# Questions at the Interface: Mutating a Nanobody Against a DUF7734 Domain

The target is a DUF7734 domain-containing protein from unclassified Pseudanabaena; the binder is a nanobody. Each chain is numbered sequentially.

Target sequence: MVRGICQRLEEYSIKYPQEVLFVRLEADGHFDEVAIFKGFSSSLMHPTAFDPDMPVIPDDAKILEVDRAKAPYNPKVPEYIERNITWAQFKKKMAKAGIKI

Starting binder, the first current lead: QVQLQESGGGLVQAGGSLRLSCAGSGRTDNILVTAWFRQAPGKEREFVSSILVYRGTTVYRDSVKGRFTIARDNAANAVYLQMNSLKPEDTAVYYCAALDLADFKLYWGQGTQVTVSS

The two are predicted to dock like this:
């Protein structure tokens, strides 16, 4: 079974629970930003309750950038590990972490 | 957990204005976004507007763009919705919502009624 983009990103976040991912994307003609942490994800632009059967990042989404932030994330005093990672670079990071691409 | 309390609803004539407020209390350190939703009788709750905490990026439902303005006082943990040029179709209960990263739950206030008469 091929896992989708959202599921792979959630898998990374389970392996690295000290990190919060912020994923900027385009889907269905709209831009969105999604936060991912410890296997959970939510859209920041159109926030919804987490639903593991309904990924917040559709498989046909164009991933623009990924940020890695330190957990716990406090928007008043954010601490970023790495910003503006391209999708190609982040896929390599996931592959090195043992996550199937 | 965060607790949210809306205020500022009421009865207003079409073309009028209202300002809604939402006070947040309790645990607020990991709230990433606050938002307004609304629900008219017999309809599903629908998104109105959102604002990212501290970053300040805003999103609006198309039907309210140019008429509604969301704003946030980050130090007070308060969010506001300025509603201008109100129409009868804006009649609804308006809910404040907050997304908490700590548990990825969307927390809700009790709602405030806005009624726009023709």
């Amino acid at each position: 079974m091929v896992r989708g983009i959202c599921q792979r990103l959630e898998e990374y976040s389970i392996k690295y629970p000290q990190e919060v991912l912020f994923v900027r994307l385009e889907a269905d003609g709209h831009f969105d930003e999604v936060a991912i942490f410890k296997g959970f994800s939510s859209s920041l632009m159109h926030p919804t309750a987490f639903d593991p059967d309904m990924p917040v990042i559709p498989d046909d989404a164009k991933i623009l950038e990924v940020d890695r932030a330190k957990a716990p994330y406090n928007p008043k005093v954010p601490e970023y590990i790495e910003r503006n990672i391209t999708w190609a670079q982040f896929k390599k990071k996931m592959a090195k972490a043992g996550i199937k691409i | 957990q965060v607790q949210l309390q809306e205020s500022g609803g009421g009865l207003v004539q079409a073309g009028g204005s209202l300002r809604l407020s939402c006070a947040g209390s309790g645990r607020t350190d990991n709230i990433l976004v606050t938002a307004w939703f609304r629900q008219a009788p017999g309809k599903e709750r629908e998104f109105v507007s959102s604002i990212l905490v501290y970053r300040g990026t805003t999103v609006y439902r198309d039907s309210v763009k140019g008429r509604f303005t969301i704003a946030r006082d980050n130090a007070a943990n308060a969010v506001y919705l300025q509603m201008n040029s109100l129409k009868p179709e804006d009649t609804a209960v308006y809910y404040c919502a907050a997304l908490d990263l700590a548990d990825f739950k969307l927390y809700w206030g009790q709602g405030t009624q806005v009624t726009v008469s023709s």

Structures and outcomes alike are computed, not measured: each gain or loss reflects how a structure prediction model scores that variant's interface, and whether any design really binds is unknown.

## Ile31Leu with Val53Ile

What happens when two aliphatic side chains are reshaped together? In the binder's CDR1, Ile31 only grazes the target's Pro75; in CDR2, Val53 packs against that same proline.

Prediction: the candidate is inferior to the current lead by the score, so neither mutation is kept. Both new side chains still reach Pro75, and nearby Leu52 even gains contact with the target's Glu33 and Met45. The contacts don't explain the loss.

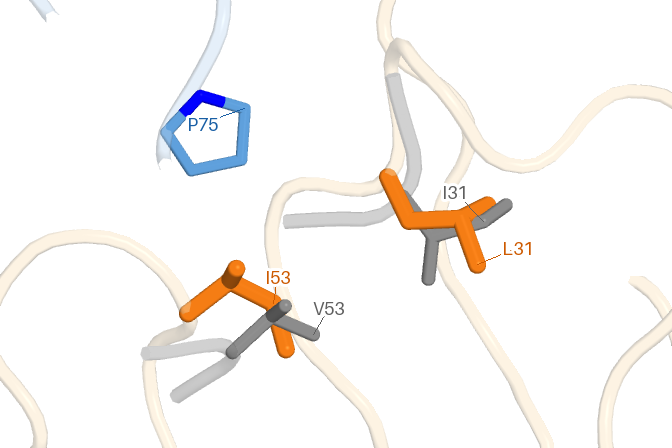
Close-up of Ile31Leu and Val53Ile in the binder, old side chains gray and new ones orange, with the target's Pro75 in blue. Here and below, any dashes link polar atoms that lie close in one sampled model; a bond that most other predictions lack is treated as absent in the text.

## Asn30His with Phe104Leu

Can a ring be added in CDR1 while another is removed from CDR3? Binder Asn30 hydrogen-bonds through its side chain to the backbone of the target's Tyr73. Phe104 lies across a nonpolar patch: Ala35, Ile36, Phe37, Phe40, Ser41 and Ser42.

Prediction: this is a better predicted binder, and both mutations carry forward. His30 keeps the hydrogen bond and adds packing on the target's Pro72, while Leu104 keeps all of the old patch except Ser42. Plausibly, leucine is greasy enough for this surface without an aromatic ring, but the two effects are not separated.

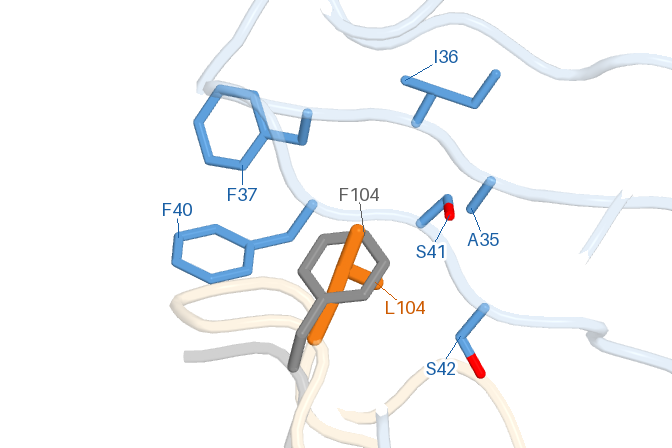
Close-up of Phe104Leu in the binder, with the target's Ala35, Ile36, Phe37, Phe40, Ser41 and Ser42.

## Val53Leu with Leu101Phe

Does more bulk help in CDR2 and CDR3? In the current lead, Val53 lightly touches the target's Pro75, and Leu101 packs on Val20, Phe37 and Tyr73.

Prediction: a large predicted loss; the current lead stands. Phe101 keeps its old partners and adds the target's Ala71 and Pro72, yet Leu53 has no steady contact. The extra size at 53 may fit poorly beside Pro75, though the pairing leaves the blame open.

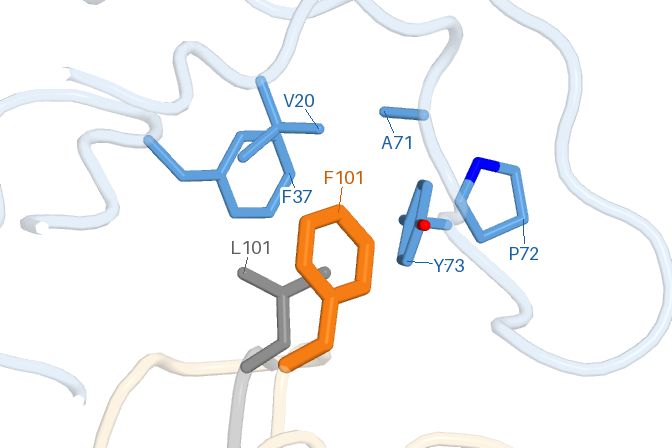
Close-up of Leu101Phe in the binder, with the target's Val20, Phe37, Ala71, Pro72 and Tyr73.

## Tyr54Pro with Leu99Phe

What if CDR2 gives up an aromatic residue while CDR3 gains one? Binder Tyr54 packs on the target's Pro75 and Lys76, and Leu99 packs on Ser42.

Prediction: the candidate is far inferior by the score and is set aside. The model no longer settles on a trustworthy arrangement, so new contacts cannot be read. Losing the tyrosine's broad side chain is one possible cause, but Leu99Phe could equally contribute.

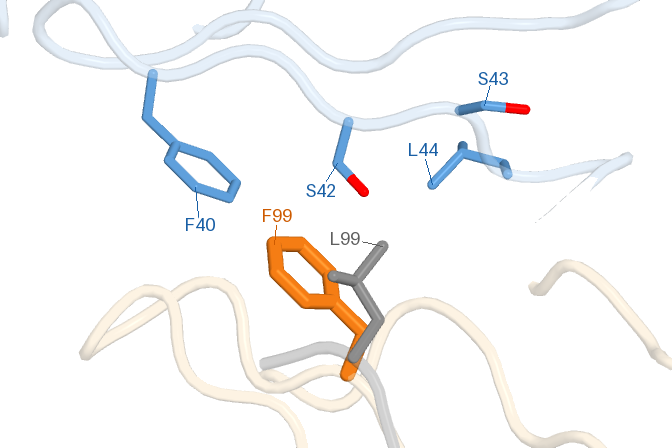
Close-up of Leu99Phe in the binder, with the target's Phe40, Ser42, Ser43 and Leu44.

## Ile31Val with Ser50Asn

Would a longer polar side chain in CDR2 do more work? Ser50 hydrogen-bonds through its side chain to the backbone of the target's Met45, while Ile31 in CDR1 merely brushes Pro75.

Prediction: a poorer predicted binder, so the current lead keeps Ile31 and Ser50. Asn50 holds the bond to Met45's backbone and adds one to Leu44's; Val31 still brushes Pro75. An extra hydrogen bond evidently doesn't guarantee a better score, and the contacts leave the drop unexplained.

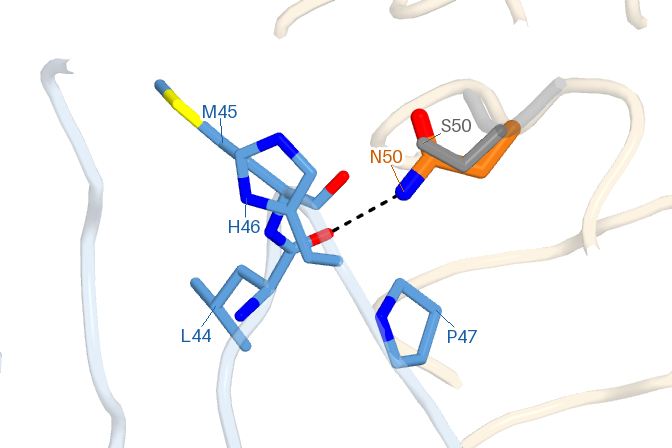
Close-up of Ser50Asn in the binder, with the target's Leu44, Met45, His46 and Pro47.

## Ile31Asp with Tyr54Phe

How does the edge near the target's Pro75 respond to a charge in CDR1 and a lost hydroxyl in CDR2? Ile31 touches that proline lightly; Tyr54 packs on it and on Lys76.

Prediction: far inferior to the current lead, and neither mutation is adopted. No reliable pose emerges to show new contacts. A likely factor is the charge of Asp31 beside a nonpolar proline, although Tyr54Phe changes at the same time.

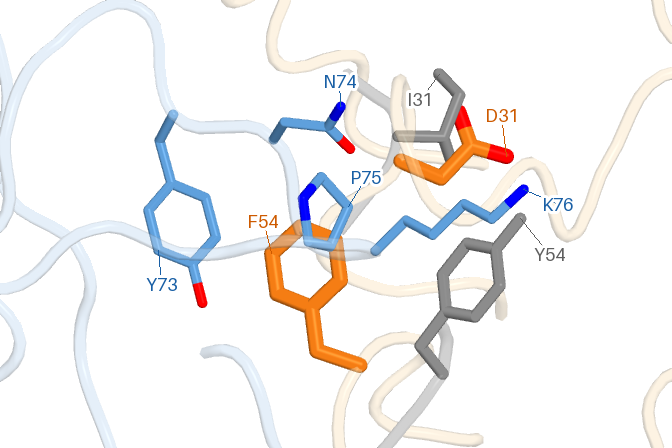
Close-up of Ile31Asp and Tyr54Phe, the variant laid onto the earlier design's pose, with the target's Tyr73, Asn74, Pro75 and Lys76.

## Ala102Val with Asp103Ser

Do CDR3 residues with only glancing contacts matter? Binder Ala102 skims the target's Phe37, and Asp103 skims Phe40.

Prediction: a large predicted loss, leaving the current lead unchanged. Neither Val102 nor Ser103 keeps a steady contact with the target. Those small losses alone hardly account for so big a drop; an effect on the loop itself is possible, but the contacts don't show one.

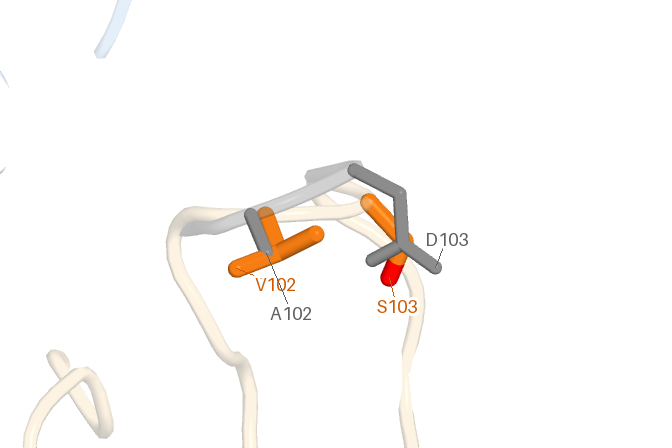
Close-up of Ala102Val and Asp103Ser in the binder, with no target residue close enough to be drawn.

## Tyr54Trp with Leu99Ile

Can a larger aromatic residue serve CDR2 while a branched aliphatic one serves CDR3? Tyr54 packs on the target's Pro75 and Lys76; Leu99 packs on Ser42.

Prediction: the pair is inferior by the score, and the lead keeps Tyr54 and Leu99. Trp54 holds both old partners, and Ile99 adds the target's Leu44 and Pro47 to Ser42. Elsewhere, framework Phe47 loses its packing on His46. That may offset some of the gains, but the cause remains unclear.

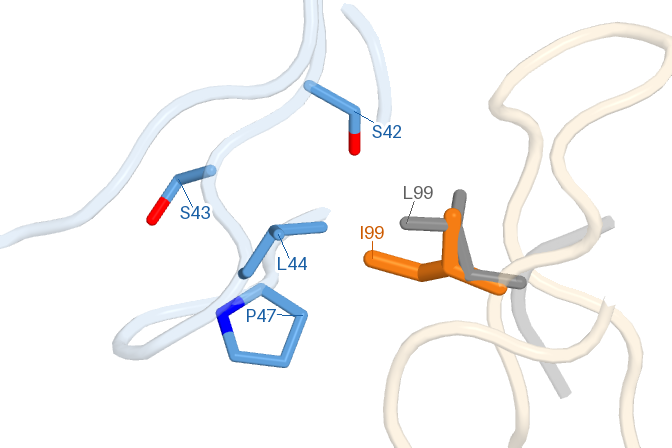
Close-up of Leu99Ile in the binder, with the target's Ser42, Ser43, Leu44 and Pro47.

## Ala35Glu with Val53Ile

What does a charged side chain do at the end of CDR1? Binder Ala35 sits lightly against the target's Pro47, and Val53 in CDR2 lightly against Pro75.

Prediction: this candidate is a far poorer predicted binder, and the current lead remains. The modelled pose is too uncertain to give contacts. Glu35 brings negative charge towards a nonpolar proline, a plausible penalty, though Val53Ile shares the result.

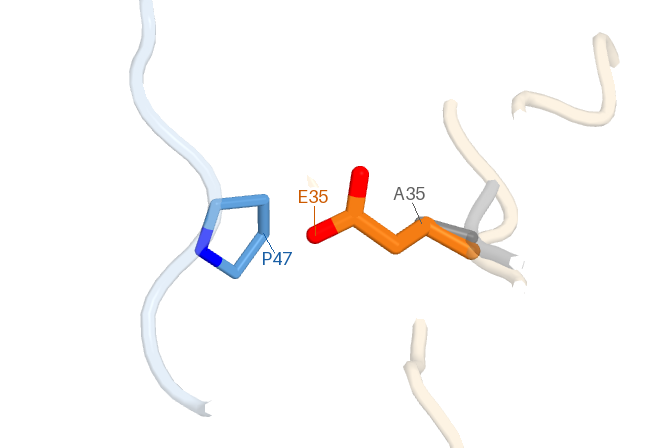
Close-up of Ala35Glu in the binder, with the target's Pro47.

## Asp29Ser with Arg55Pro

How much rests on charge here? In CDR1, Asp29 lightly touches the target's Asn74 and Pro75. In CDR2, Arg55 forms a salt bridge with Glu33.

Prediction: a large loss by the score; both original residues stay. Ser29 makes the same light touches, but Pro55 has no steady contact with the target. Losing the charge pairing with Glu33 is the likelier reason, with Asp29Ser not ruled out.

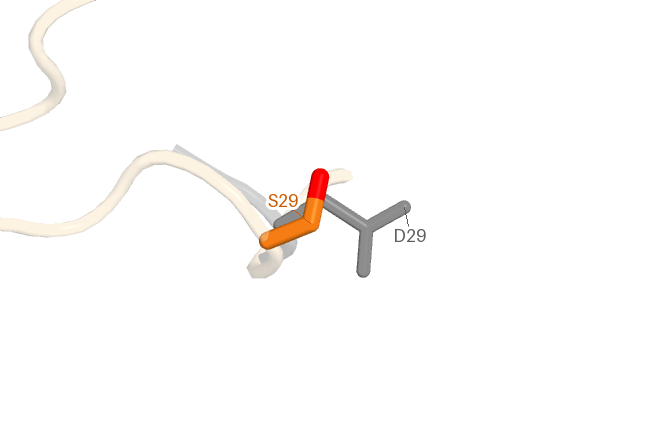
Close-up of Asp29Ser in the binder, with no target residue close enough to be drawn.

## Tyr54Leu with Leu99Val

Can plain aliphatic side chains cover both spots? Tyr54 packs on the target's Pro75 and Lys76, and Leu99 on Ser42.

Prediction: the candidate falls far below the current lead by the score and is dropped. Without a dependable pose, its contacts are unknown. Leu54 lacks the ring and hydroxyl of tyrosine, and Val99 is smaller than leucine; either could matter.

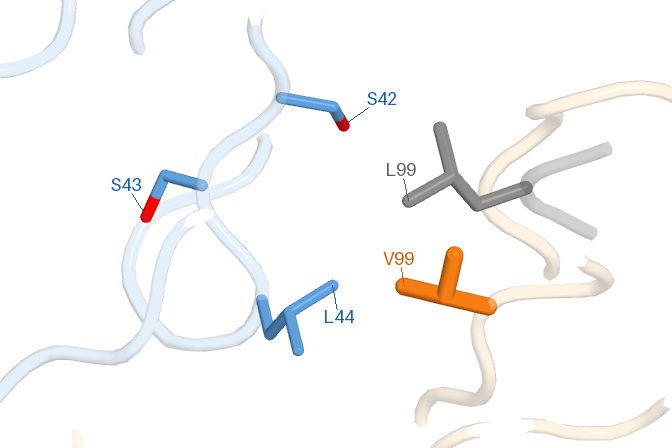
Close-up of Leu99Val in the binder, with the target's Ser42, Ser43 and Leu44.

## Leu52Ile with Tyr54Asp

What if residue 54 becomes small and acidic instead? In CDR2, Leu52 packs on the target's Leu44, and Tyr54 on Pro75 and Lys76.

Prediction: a predicted gain, and both mutations join the current lead. Ile52 keeps Leu44. Asp54 gives up Lys76 but hydrogen-bonds to Tyr73 and packs on Tyr73 and Pro75, while neighboring Arg55 gains hydrogen bonds to the target's Tyr73 and Tyr80. This new polar network probably helps, though Leu52Ile may contribute.

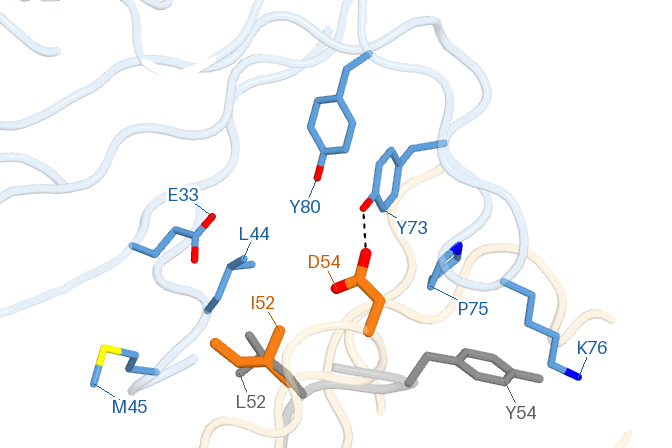
Close-up of Leu52Ile and Tyr54Asp in the binder, with the target's Glu33, Leu44, Met45, Tyr73, Pro75, Lys76 and Tyr80.

## Ala35Ile with Leu106Pro

Can bulk at one contact with the target's Pro47 make up for a change at another? CDR1 Ala35 grazes that proline; CDR3 Leu106 packs on it and on Thr48.

Prediction: far inferior by the score, so the lead is unchanged. Ile35 now packs on Pro47, but Pro106 makes no steady contact, and Val33, His30 and Phe47 each lose packing on the target. The lost nonpolar contact at 106 is a reasonable suspect.

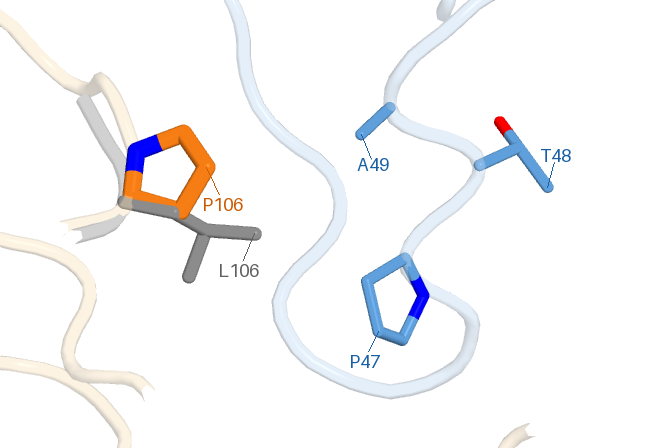
Close-up of Leu106Pro in the binder, with the target's Pro47, Thr48 and Ala49.

## Ile52Gly with Leu106Val

How far can the nonpolar side chains be trimmed? Ile52 packs on the target's Leu44, while Leu106 packs on Pro47 and Thr48.

Prediction: a much poorer predicted binder, with neither mutation retained. The model gives no pose firm enough to read. Glycine has no side chain to cover Leu44, which probably hurts, but the smaller Val106 may also cost something.

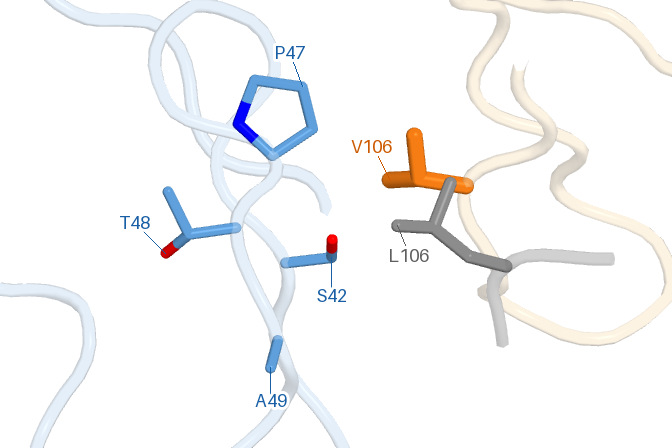
Close-up of Leu106Val in the binder, with the target's Ser42, Pro47, Thr48 and Ala49.

## Asp54Tyr with Leu101Phe

Would two aromatic residues beat the current pair? Asp54 hydrogen-bonds to the target's Tyr73 and packs on Tyr73 and Pro75; Leu101 packs on Val20, Phe37 and Tyr73.

Prediction: a predicted loss, so Asp54 and Leu101 remain. Tyr54 returns to Pro75 and Lys76. Phe101 trades Val20 and Phe37 for Pro72 and Pro75, and His30 loses both its packing on Pro72 and its hydrogen bond. Fewer polar links to Tyr73 may explain the drop.

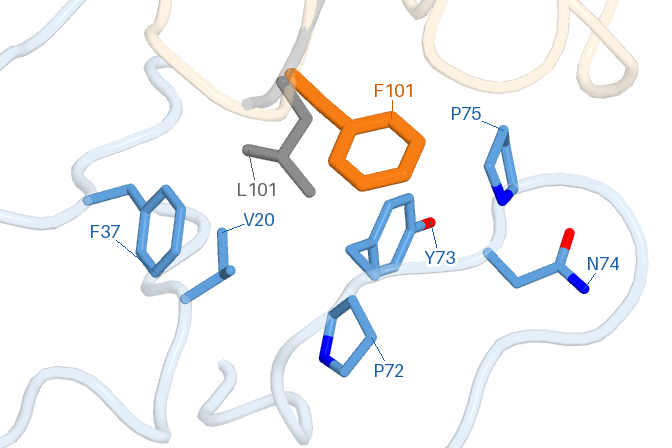
Close-up of Leu101Phe in the binder, with the target's Val20, Phe37, Pro72, Tyr73, Asn74 and Pro75.

## Asp54Leu with Val59Ile

Can CDR2 swap its acid for grease? Asp54 bonds to and packs on the target's Tyr73, also packing on Pro75. Val59 packs on Met45 and His46.

Prediction: this one is far inferior to the current lead and goes no further. Its contacts can't be judged from so unsure a pose. Leu54 cannot make the side-chain hydrogen bond that Asp54 makes, a likely cost, but Val59Ile is not cleared.

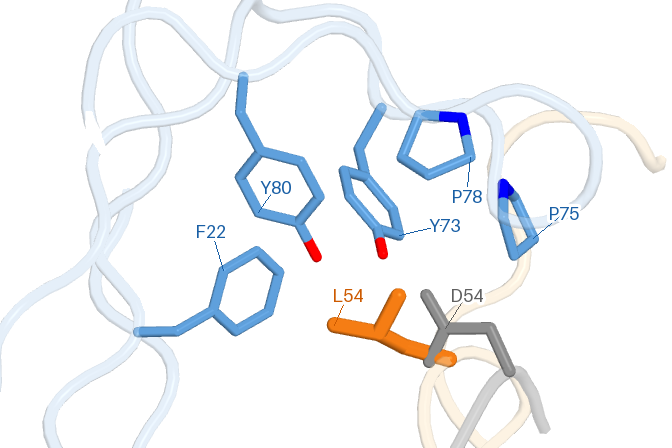
Close-up of Asp54Leu in the binder, with the target's Phe22, Tyr73, Pro75, Pro78 and Tyr80.

## Val59Lys with Leu106Val

Does a long, positive side chain suit the target's Met45 and His46, where Val59 packs? Leu106, on Pro47 and Thr48, is shortened too.

Prediction: a large predicted loss; Val59 and Leu106 stay. Again the modelled arrangement is too uncertain to supply contacts. Placing a charge where a nonpolar side chain packs is a plausible problem, though the mutations cannot be told apart.

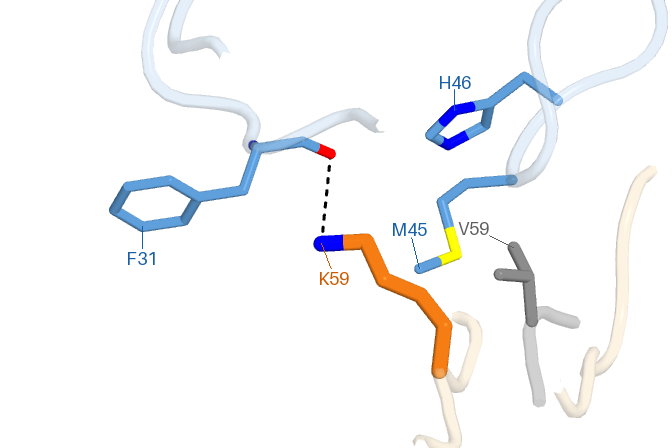
Close-up of Val59Lys in the binder, with the target's Phe31, Met45 and His46.

## Asp54Glu with Leu104Ala

Is acidity enough at 54, and how little will do at 104? Asp54 bonds to the target's Tyr73; Leu104 packs on Ala35, Ile36, Phe37, Phe40 and Ser41.

Prediction: inferior by the score, and the current lead holds. Glu54 packs on Pro75 and Lys76 but loses the bond to Tyr73, and Arg55 loses its hydrogen bonds to Tyr73 and Tyr80. Ala104 reaches only Phe40. Both the shorter nonpolar side chain and the lost polar links may count.

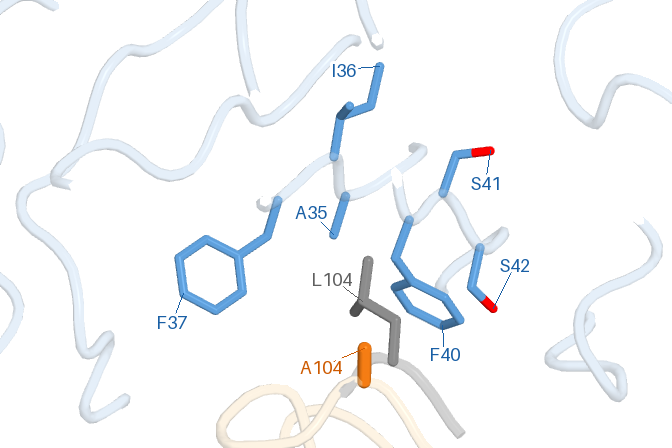
Close-up of Leu104Ala in the binder, with the target's Ala35, Ile36, Phe37, Phe40, Ser41 and Ser42.

## Asp29Glu with Ala35Pro

What do a longer acid and a proline do in CDR1? Asp29 lightly touches the target's Tyr73, Asn74 and Pro75, and Ala35 lightly touches Pro47.

Prediction: the candidate is superior by the score, and both mutations enter the lead. Glu29 makes the same light touches, while Pro35 now packs on Pro47 and His30 gains packing on Tyr73. Added nonpolar contact at Pro47 may help, even though Arg55 loses its bond to Tyr80 and Leu101 its contact with Val20.

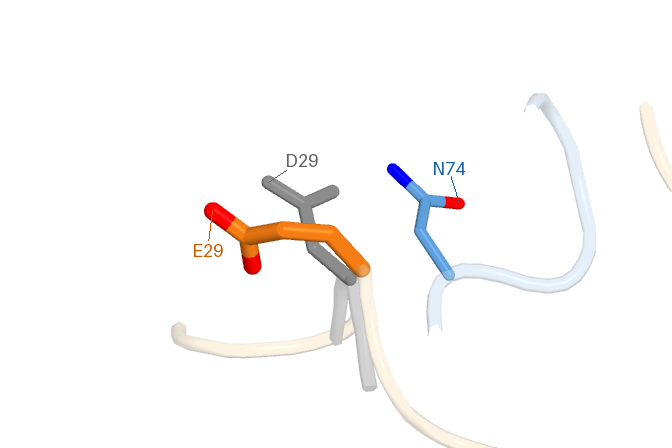
Close-up of Asp29Glu in the binder, with the target's Asn74.

## The overall best design

The last lead is the overall best, far superior to the start by the score. It carries Asp29Glu, Asn30His, Ala35Pro, Leu52Ile, Tyr54Asp and Phe104Leu.

Final binder: QVQLQESGGGLVQAGGSLRLSCAGSGRTEHILVTPWFRQAPGKEREFVSSIIVDRGTTVYRDSVKGRFTIARDNAANAVYLQMNSLKPEDTAVYYCAALDLADLKLYWGQGTQVTVSS

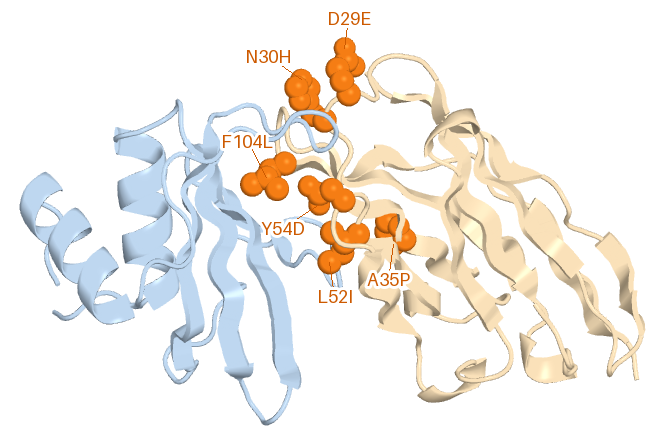
The whole final complex, target pale blue and binder pale orange, with the side chains that differ from the start as orange spheres.

## What does this target want from a binder?

The predictions favor a nonpolar core edged with a few well-placed polar groups. In CDR3, Leu104 covers the target's Ala35–Ser41 patch, and Leu106 covers Pro47 and Thr48. Keep both as leucine: every candidate that shortens or replaces Leu106 scores far worse, though always with a partner mutation. Leu99 and Leu101 are also best left alone, since extra contacts from Ile99 or Phe101 bring no predicted gain.

In CDR2, position 52 wants an aliphatic side chain against Leu44, and Val59 suits Met45 and His46. Ser50 should keep its hydrogen bond to Met45's backbone, and Arg55 its salt bridge with Glu33. Position 54 favors aspartate, which reaches Tyr73; glutamate, tyrosine and leucine all fare worse in its place, each alongside another change.

In CDR1, His30 combines ring packing with a hydrogen bond to Tyr73's backbone, and Pro35 suits Pro47 where glutamate does not. Avoid charge at 31, 35 and 59, and don't assume that more bulk or more contacts mean stronger predicted binding. Because mutations come in pairs, these lessons are leads to test singly, not settled rules.